The nanobody covered a largely helical surface of its target, a DsrE family protein. Two helical stretches presented a nonpolar patch rich in alanine and leucine, with a glutamate and several accessible backbone groups alongside. All structures and binding effects described here were computed rather than measured, and may be in error.

Target sequence: MMRVMGITLADRSFERAHHAFVLAAGALALGREVVLFGGGLSVAALCRDWSSLDDVGLDQMFQSRGVAGFETLRSAIFELGGEVLACEAGMKASGLTQADLCPSVRICGVTTFLERTIDAQILSL

Starting nanobody sequence: QLQLVESGGGLVQAGGSMRLSCAASRNWNNNAVGWHRQAPGKQRELVAKIADDRIWYADSVKGRFTISRDNTKNTVYLQMNSLKVEDTAVYYCAAVSTDTLVLYWGQGTQVTVSS

Computed backbone of the complex, before any changes:
Amino acid sequence: MMRVMGITLADRSFERAHHAFVLAAGALALGREVVLFGGGLSVAALCRDWSSLDDVGLDQMFQSRGVAGFETLRSAIFELGGEVLACEAGMKASGLTQADLCPSVRICGVTTFLERTIDAQILSL
Amino acid sequence: QLQLVESGGGLVQAGGSMRLSCAASRNWNNNAVGWHRQAPGKQRELVAKIADDRIWYADSVKGRFTISRDNTKNTVYLQMNSLKVEDTAVYYCAAVSTDTLVLYWGQGTQVTVSS
């Protein structure tokens, strides 16, 4: 049985979020379970409208060069059953509510992530 | 480009069985494949997935649905037994390439379970 992969983010960086999604989608494609936690201001990456991330123009450049785009990666994560969590404190700090998030994202505290990732492989970006 | 074509849907009485097929245009060895369904007025939900030898089922279908793969035919199957009216939905297959991480969808096949 392969270990769960726990991934956490903390800031508004488009590039860090994009790479976290690459890791999450890749792990799911290989049959691993993934728990992805958007902490702090990284909750912006989990919103329907992610235009508030820093350097979002990179997405268009990436796609023009054959790199999977932000939406492509998020879709793979959701449709392969990745568990995506948004930090309650980060939501408050950003002035966001459940209505701003992608439909399958669940708001929770960091202790939920820690409980779900006991014995997991942890990556922090 | 990977192309996915679903087949096998139709009308069935409650308690019956049906097998859906998802045929791919090329080899599946590096792809994860999931079956999803979307009932009228509901959000699309993942019901089963297979990646290599790892299989997962949603609680609502465990024990009734079986996902399997035939790599010689580039096809993934969903065997649905003990069907219930609430299983009525459009069923979609989806695949992710491990090389590109691009998500591919089929066009969907309707499954209707009558009481």

Numbering ran sequentially along each chain, without an antibody scheme. In the starting model, the binder's CDR3 loop lay across the nonpolar patch, CDR2 reached target Met2, Gly31 and Leu80, and framework residues His36, Arg44 and Trp105 gathered around target Glu79. Each step was compared with the working design, meaning the best variant up to that point.

Step 1 introduced L101R in CDR3, where the leucine had rested against target Val22, Ala25, Gly26 and Leu73. Predicted affinity decreased relative to the working design, and the mutation was dropped. The variant could not be placed reliably on the target, probably because a long, charged side chain was ill suited to such nonpolar surroundings.

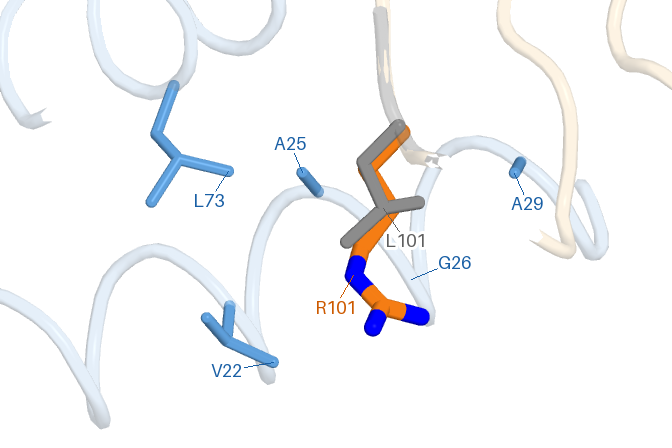
Binder mutation L101R, with the old side chain in gray, the new one in orange, and target Val22, Ala25, Gly26, Ala29 and Leu73 in blue. The close-ups each come from a single predicted structure, whose polar contacts are dashed; the text counts only contacts that most of the models share.

Step 2 combined R54G in CDR2 with V102L in CDR3. Arg54 had packed against target Met2 and Gly31, while Val102 had only grazed target Thr72. The variant was predicted to be about as effective a binder as the working design and was not kept. Gly54 made only faint contact, Leu102 made no lasting contact, and the salt bridge from binder Arg44 to target Glu79 disappeared. Binder Asp53 now lay against target Met2, which may have offset the losses.

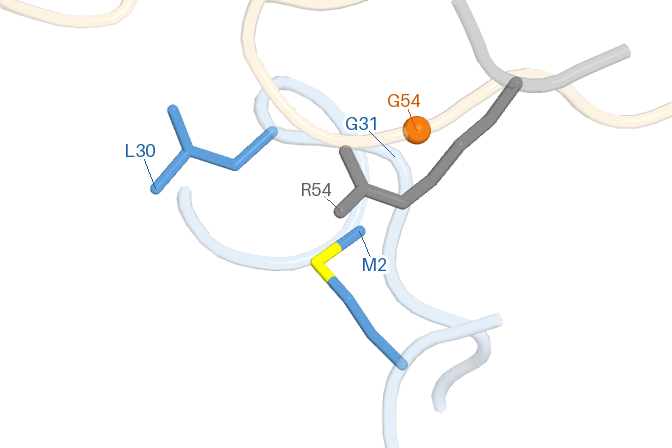
Binder mutation R54G beside target Met2, Leu30 and Gly31.

Step 3 made T98Q in CDR3, replacing a threonine that had leaned on target Ala29. The change seemed to help predicted binding, and it entered the working design. Gln98 kept that packing and added a hydrogen bond to the Ala29 backbone. The longer side chain presumably brought its amide within reach of a group that threonine could not engage.

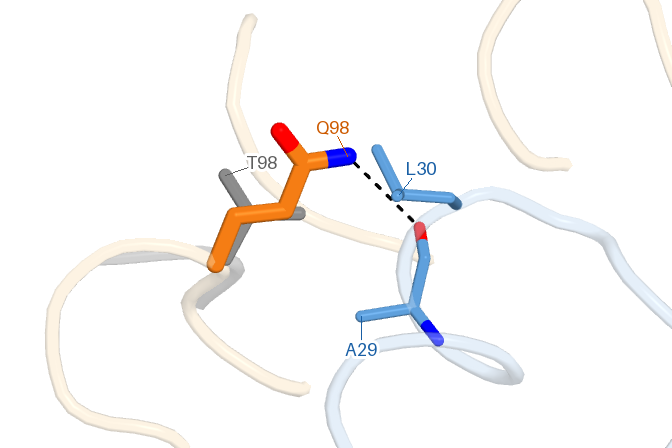
Binder mutation T98Q beside target Ala29 and Leu30.

Step 4 tested V96L in CDR3, where the valine had contacted target Ala76 and Leu80. Predicted affinity increased greatly, and the mutation was carried forward with T98Q. Leu96 retained both partners and also reached target Leu28 and Ala29, while binder Leu103 exchanged contact with target Ser75 for Leu80. The extra carbon probably filled nonpolar space between the two helices, outweighing the loss of packing between binder His36 and target Glu79.

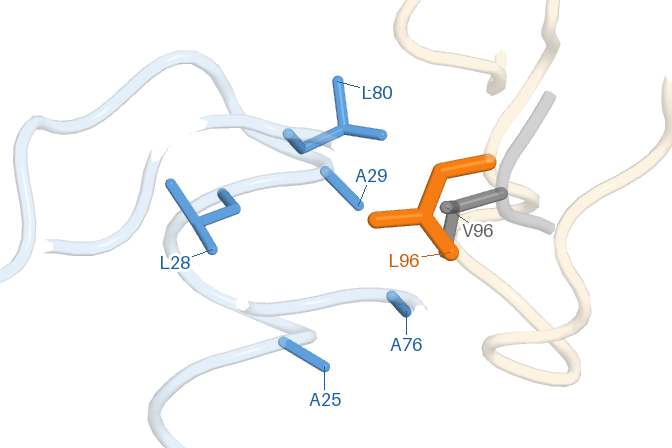
Binder mutation V96L among target Ala25, Leu28, Ala29, Ala76 and Leu80.

Step 5 introduced V102N at a CDR3 position that had no persistent target contact. The variant was computed to bind about as well as the working design and was set aside. Asn102 merely brushed target Ala68 and Thr72, so it probably stayed exposed enough for its polarity to cost little.

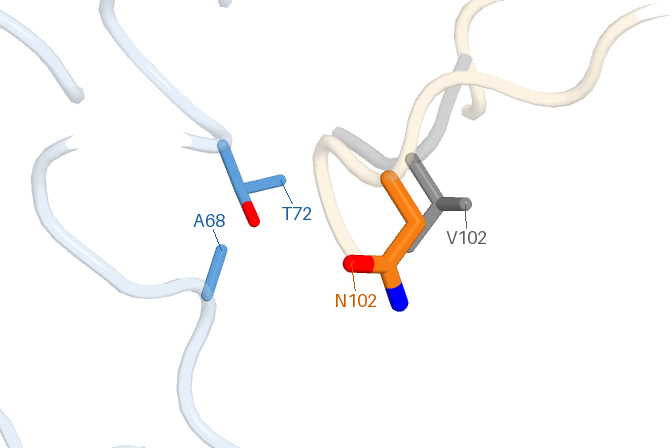
Binder mutation V102N near target Ala68 and Thr72.

Step 6 paired K49E in CDR2 with Q98V in CDR3. Lys49 had hydrogen-bonded to the backbone of target Leu80, and Gln98 to that of target Ala29 while packing against Ala29 and Leu30. The pair appeared to hurt predicted binding severely and was rejected. No dependable bound structure emerged. Neither new side chain could donate a hydrogen bond to a backbone carbonyl, and Glu49 may also have been repelled by target Glu79, but the two effects could not be separated.

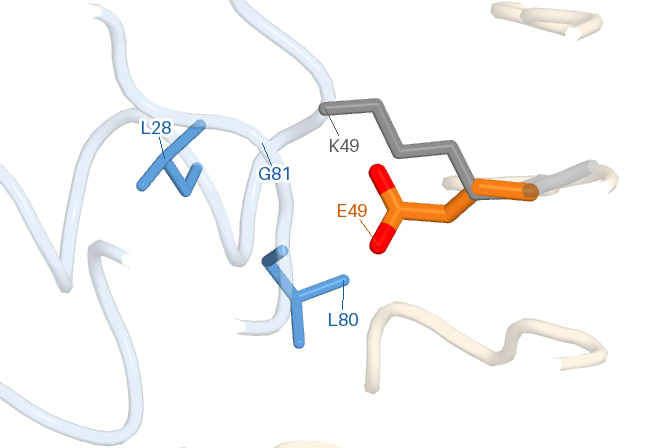
Binder mutation K49E, laid onto the earlier design's pose, with target Leu28, Leu80 and Gly81.

Step 7 changed CDR1 with W28L and N31Y. Binder Trp28 had made no sustained contact, and binder Asn31 had lightly touched target Ala29. Predicted affinity increased, and both mutations joined the working design. The new leucine likewise had no steady partner, and the tyrosine only skimmed target Ala29. The contacts did not explain the gain, and neither mutation could be credited alone.

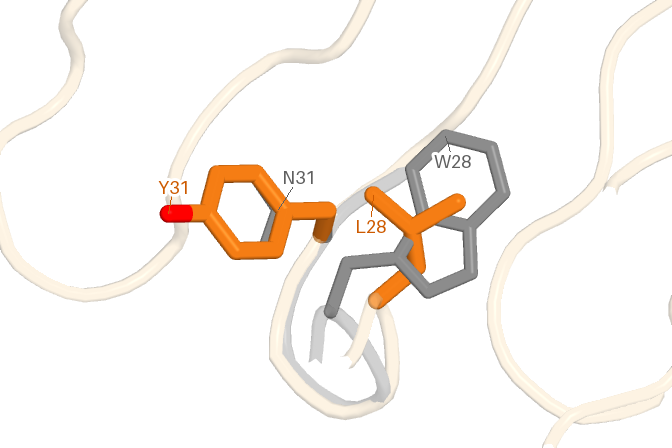
Binder mutations N31Y and W28L, with no target residue close enough to be drawn.

Step 8 made L101N in CDR3, where the leucine was seated against target Val22, Ala25 and Leu73. The variant was predicted to be a much weaker binder, so leucine stayed. Asn101 still met Ala25 and Leu73, but traded packing against Val22 for a hydrogen bond to its backbone. That bond apparently did not repay the cost of removing an amide from water and placing it in a nonpolar site.

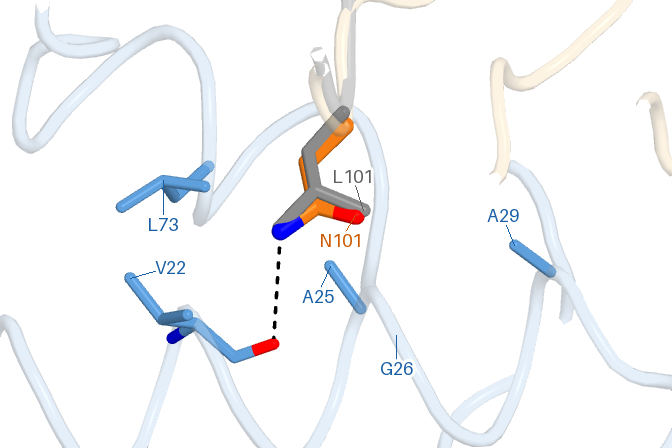
Binder mutation L101N among target Val22, Ala25, Gly26, Ala29 and Leu73.

Step 9 tested L101I, replacing the same leucine against target Val22, Ala25 and Leu73 with its isomer. The change seemed to harm modelled binding greatly and was discarded. Ile101 kept Ala25 and Leu73 but lost Val22, and packing by binder Leu96 and Leu103 also thinned. Isoleucine branches closer to the backbone, so the site probably depended on the shape of leucine as well as its hydrophobicity.

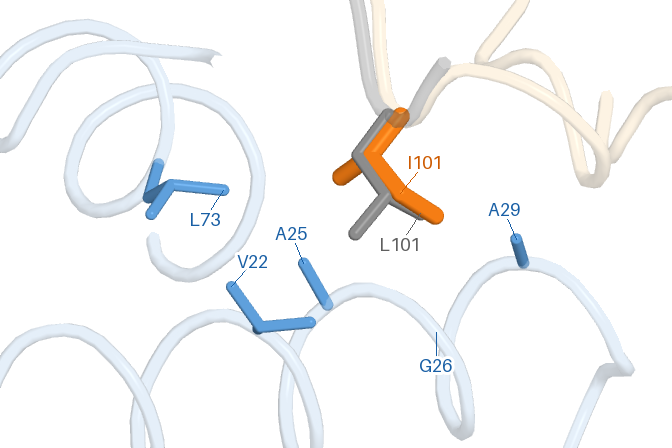
Binder mutation L101I among target Val22, Ala25, Gly26, Ala29 and Leu73.

Step 10 introduced R54K in CDR2. The arginine had lain against target Met2 and Gly31 and hydrogen-bonded to the backbone of target Leu30. Predicted affinity roughly matched that of the working design, which was retained. Lys54 preserved the packing without the hydrogen bond, suggesting that this bond contributed little.

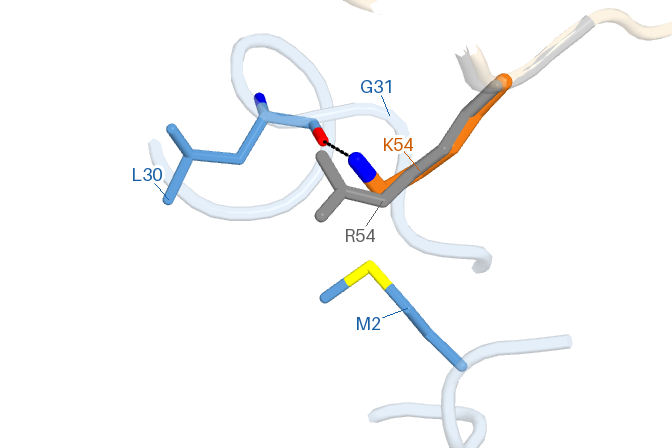
Binder mutation R54K beside target Met2, Leu30 and Gly31.

Step 11 made R54N, shortening and neutralizing the same side chain next to target Met2, Leu30 and Gly31. The variant was predicted to be a similarly effective binder and was not adopted. Asn54 reproduced both the packing and the backbone hydrogen bond. Together with the glycine and lysine variants, this implied that neither length nor positive charge was essential there.

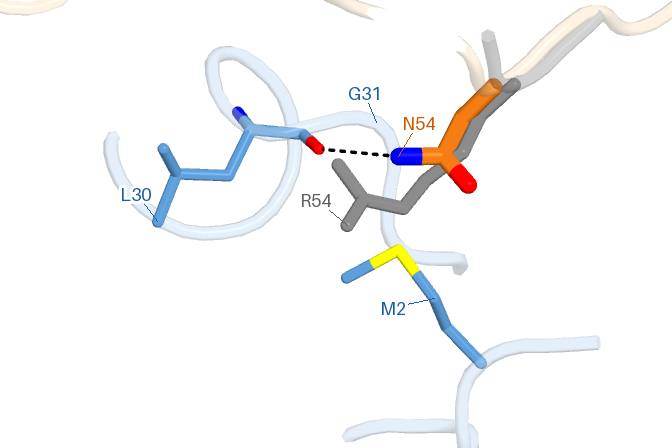
Binder mutation R54N beside target Met2, Leu30 and Gly31.

Step 12 combined K49S in CDR2 with S97R in CDR3. Lys49 had bonded to the backbone of target Leu80, and Ser97 had been in marginal contact with target Ala29. The pair appeared to damage predicted binding heavily and was dropped. The bound arrangement was too uncertain to yield contacts. Serine may have been too short to reach Leu80, or arginine may have crowded the interface. Both variants lacking Lys49 fared very poorly, although each carried a second mutation.

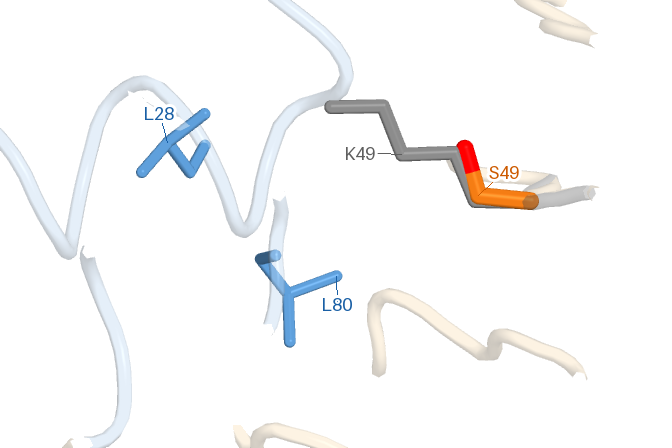
Binder mutation K49S, laid onto the earlier design's pose, with target Leu28 and Leu80.

Step 13 paired N29D in CDR1 with D52G in CDR2, at binder positions that had not consistently touched the target. Computed affinity stayed about level, and the working design was unchanged. Neither new residue engaged the target, which probably explained the tolerance.

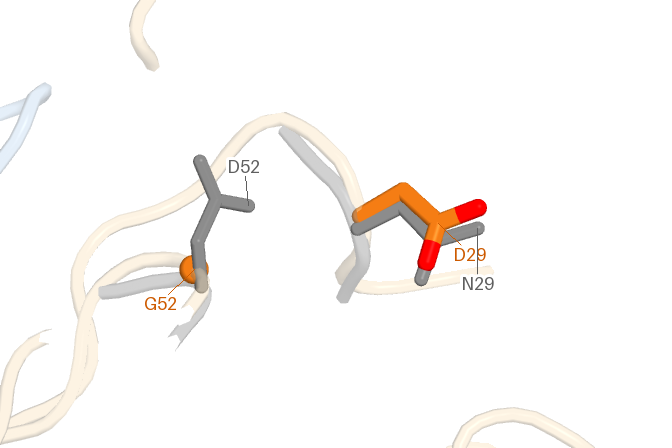
Binder mutations N29D and D52G, with no target residue close enough to be drawn.

Step 14 tested Y31K in CDR1, where the tyrosine had only grazed target Ala29. The variant was predicted to be a weaker binder, and tyrosine was kept. Lys31 made the same slight contact, and binder Lys49 gained packing against target Leu80, so the contacts did not account for the decline. The result favored tyrosine over lysine but did not establish which mutation had helped in step 7.

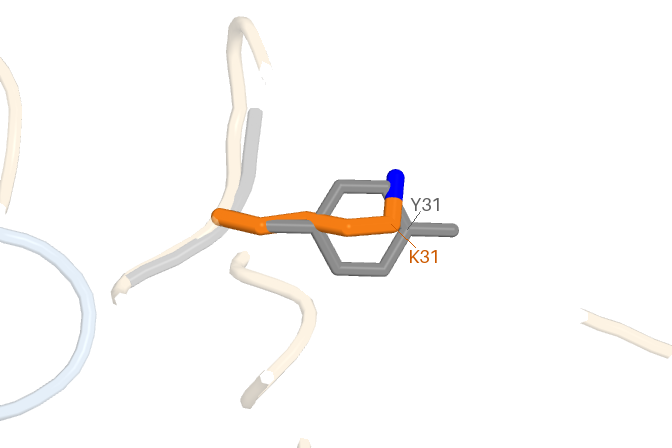
Binder mutation Y31K, with no target residue close enough to be drawn.

Step 15 introduced A32L in CDR1, enlarging a residue that had sat against target Ala29. The change seemed to do little to predicted binding and was not carried forward. Leu32 reached target Leu80 as well as Ala29, and binder Leu101 gained target Gly26, but binder Leu96 lost target Leu28. The added bulk may have redistributed the packing without improving it.

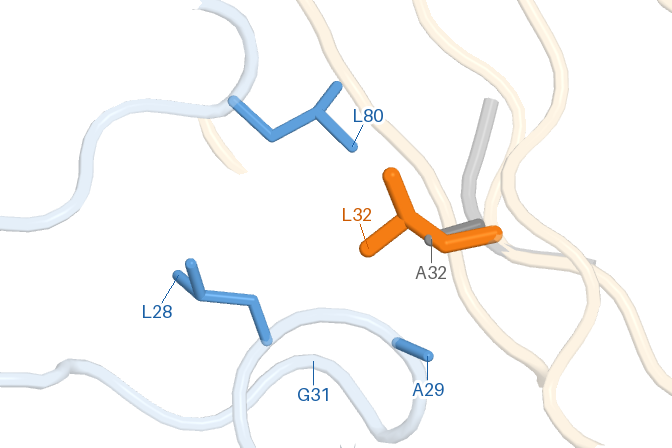
Binder mutation A32L near target Leu28, Ala29, Gly31 and Leu80.

Step 16 made T100F in CDR3, where the threonine had just brushed target Ala68. Predicted affinity decreased, and the mutation was rejected. Phe100 touched Ala68 just as lightly, leaving the loss unexplained by contacts.

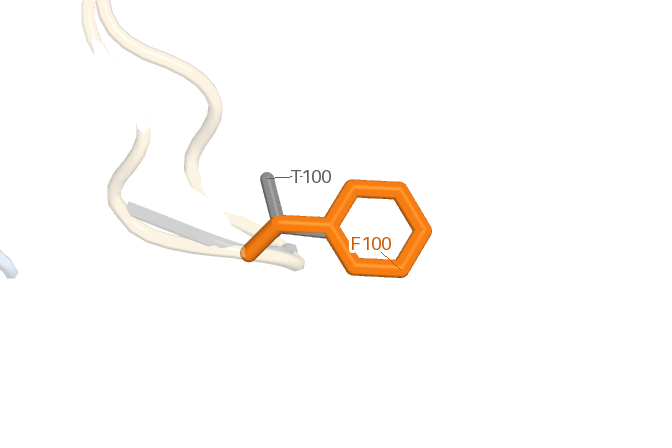
Binder mutation T100F, with no target residue close enough to be drawn.

Step 17 tested V102Y at the CDR3 valine that lacked a regular partner on the target. The variant was modelled as an about equally effective binder, and valine remained. Tyr102 did settle against target Ala68 and Thr72, but such packing at the rim of the site evidently added little.

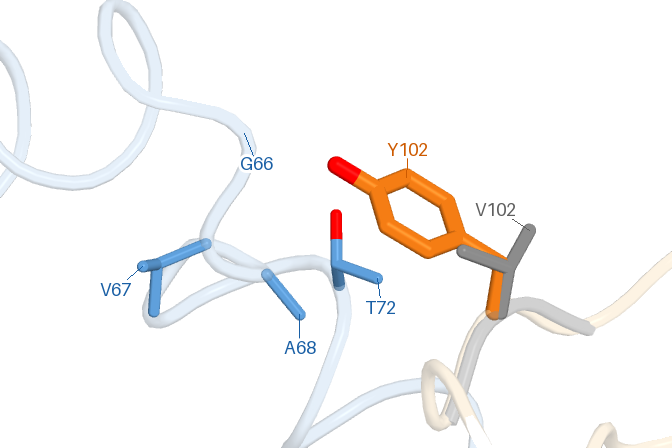
Binder mutation V102Y near target Gly66, Val67, Ala68 and Thr72.

Step 18 introduced T100M, again replacing the CDR3 threonine that skimmed target Ala68. The change seemed to hurt predicted binding and was dropped. Met100 made equally faint contact, while binder Leu101 gained target Gly26 and binder Leu96 lost target Leu28. The same shifts had carried no penalty with A32L. Since both phenylalanine and methionine fell short, the small, polar threonine may have supported the conformation of the loop.

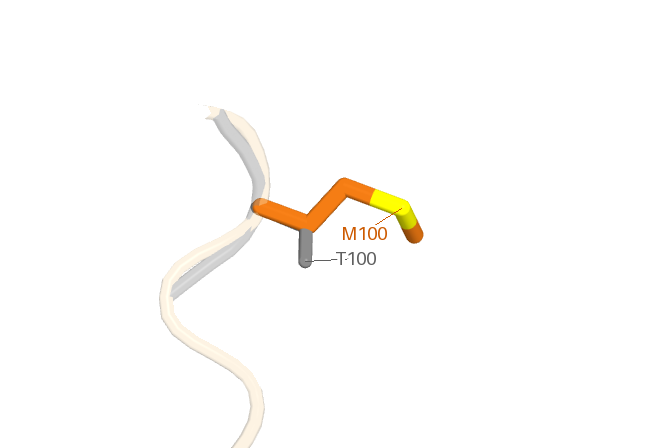
Binder mutation T100M, with no target residue close enough to be drawn.

Step 19 made L103W in CDR3, where the leucine had packed against target Ala76, Glu79 and Leu80. Predicted affinity decreased sharply, and leucine was retained. Trp103 still met Glu79 and Leu80 but lost Ala76, and binder Leu96 parted from target Leu28. The rigid indole was probably too large to sit closely against the helix.

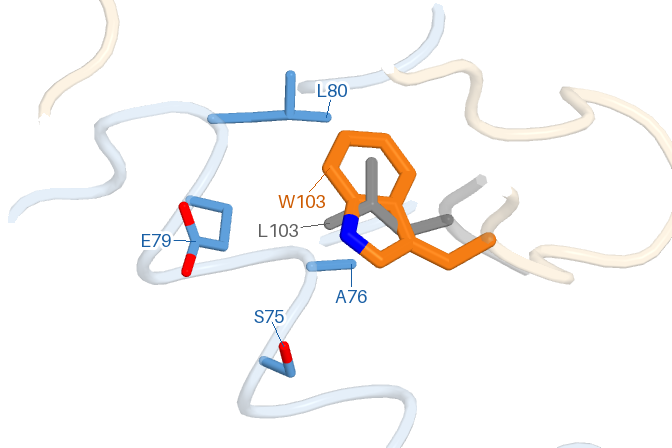
Binder mutation L103W beside target Ser75, Ala76, Glu79 and Leu80.

The best design overall was the one reached in step 7, carrying W28L, N31Y, V96L and T98Q. It was predicted to bind far better than the starting nanobody, and its interface was modelled with confidence.

Final nanobody sequence: QLQLVESGGGLVQAGGSMRLSCAASRNLNNYAVGWHRQAPGKQRELVAKIADDRIWYADSVKGRFTISRDNTKNTVYLQMNSLKVEDTAVYYCAALSQDTLVLYWGQGTQVTVSS

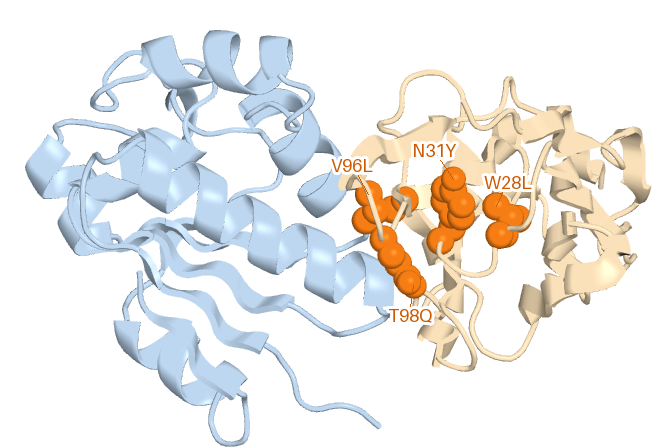
The whole final complex, with the target in pale blue, the binder in pale orange, and side chains that differ from the start as orange spheres.

Taken together, the predictions favored a binder with closely fitted CDR3 leucines on the target's nonpolar helices. Leu96 spanned target Leu28, Ala29, Ala76 and Leu80, Leu101 met target Val22, Ala25 and Leu73, and Leu103 lay along target Ala76, Glu79 and Leu80. Around this core, they favored hydrogen-bond donors long enough to reach the target backbone: Gln98 for Ala29 and, less certainly, Lys49 for Leu80. Binder His36, Arg44 and Trp105 engaged target Glu79 but were never varied. The predictions also preferred binder Thr100 and the CDR1 pair of Leu28 and Tyr31 despite their scant contact, whereas binder positions 29, 32, 52, 54 and 102 tolerated the substitutions tried without benefit. They argued against charge, polarity or branching near the backbone at binder position 101, a bulky aromatic at 103, large nonpolar residues at 100, lysine at 31, and the pairs K49E with Q98V and K49S with S97R.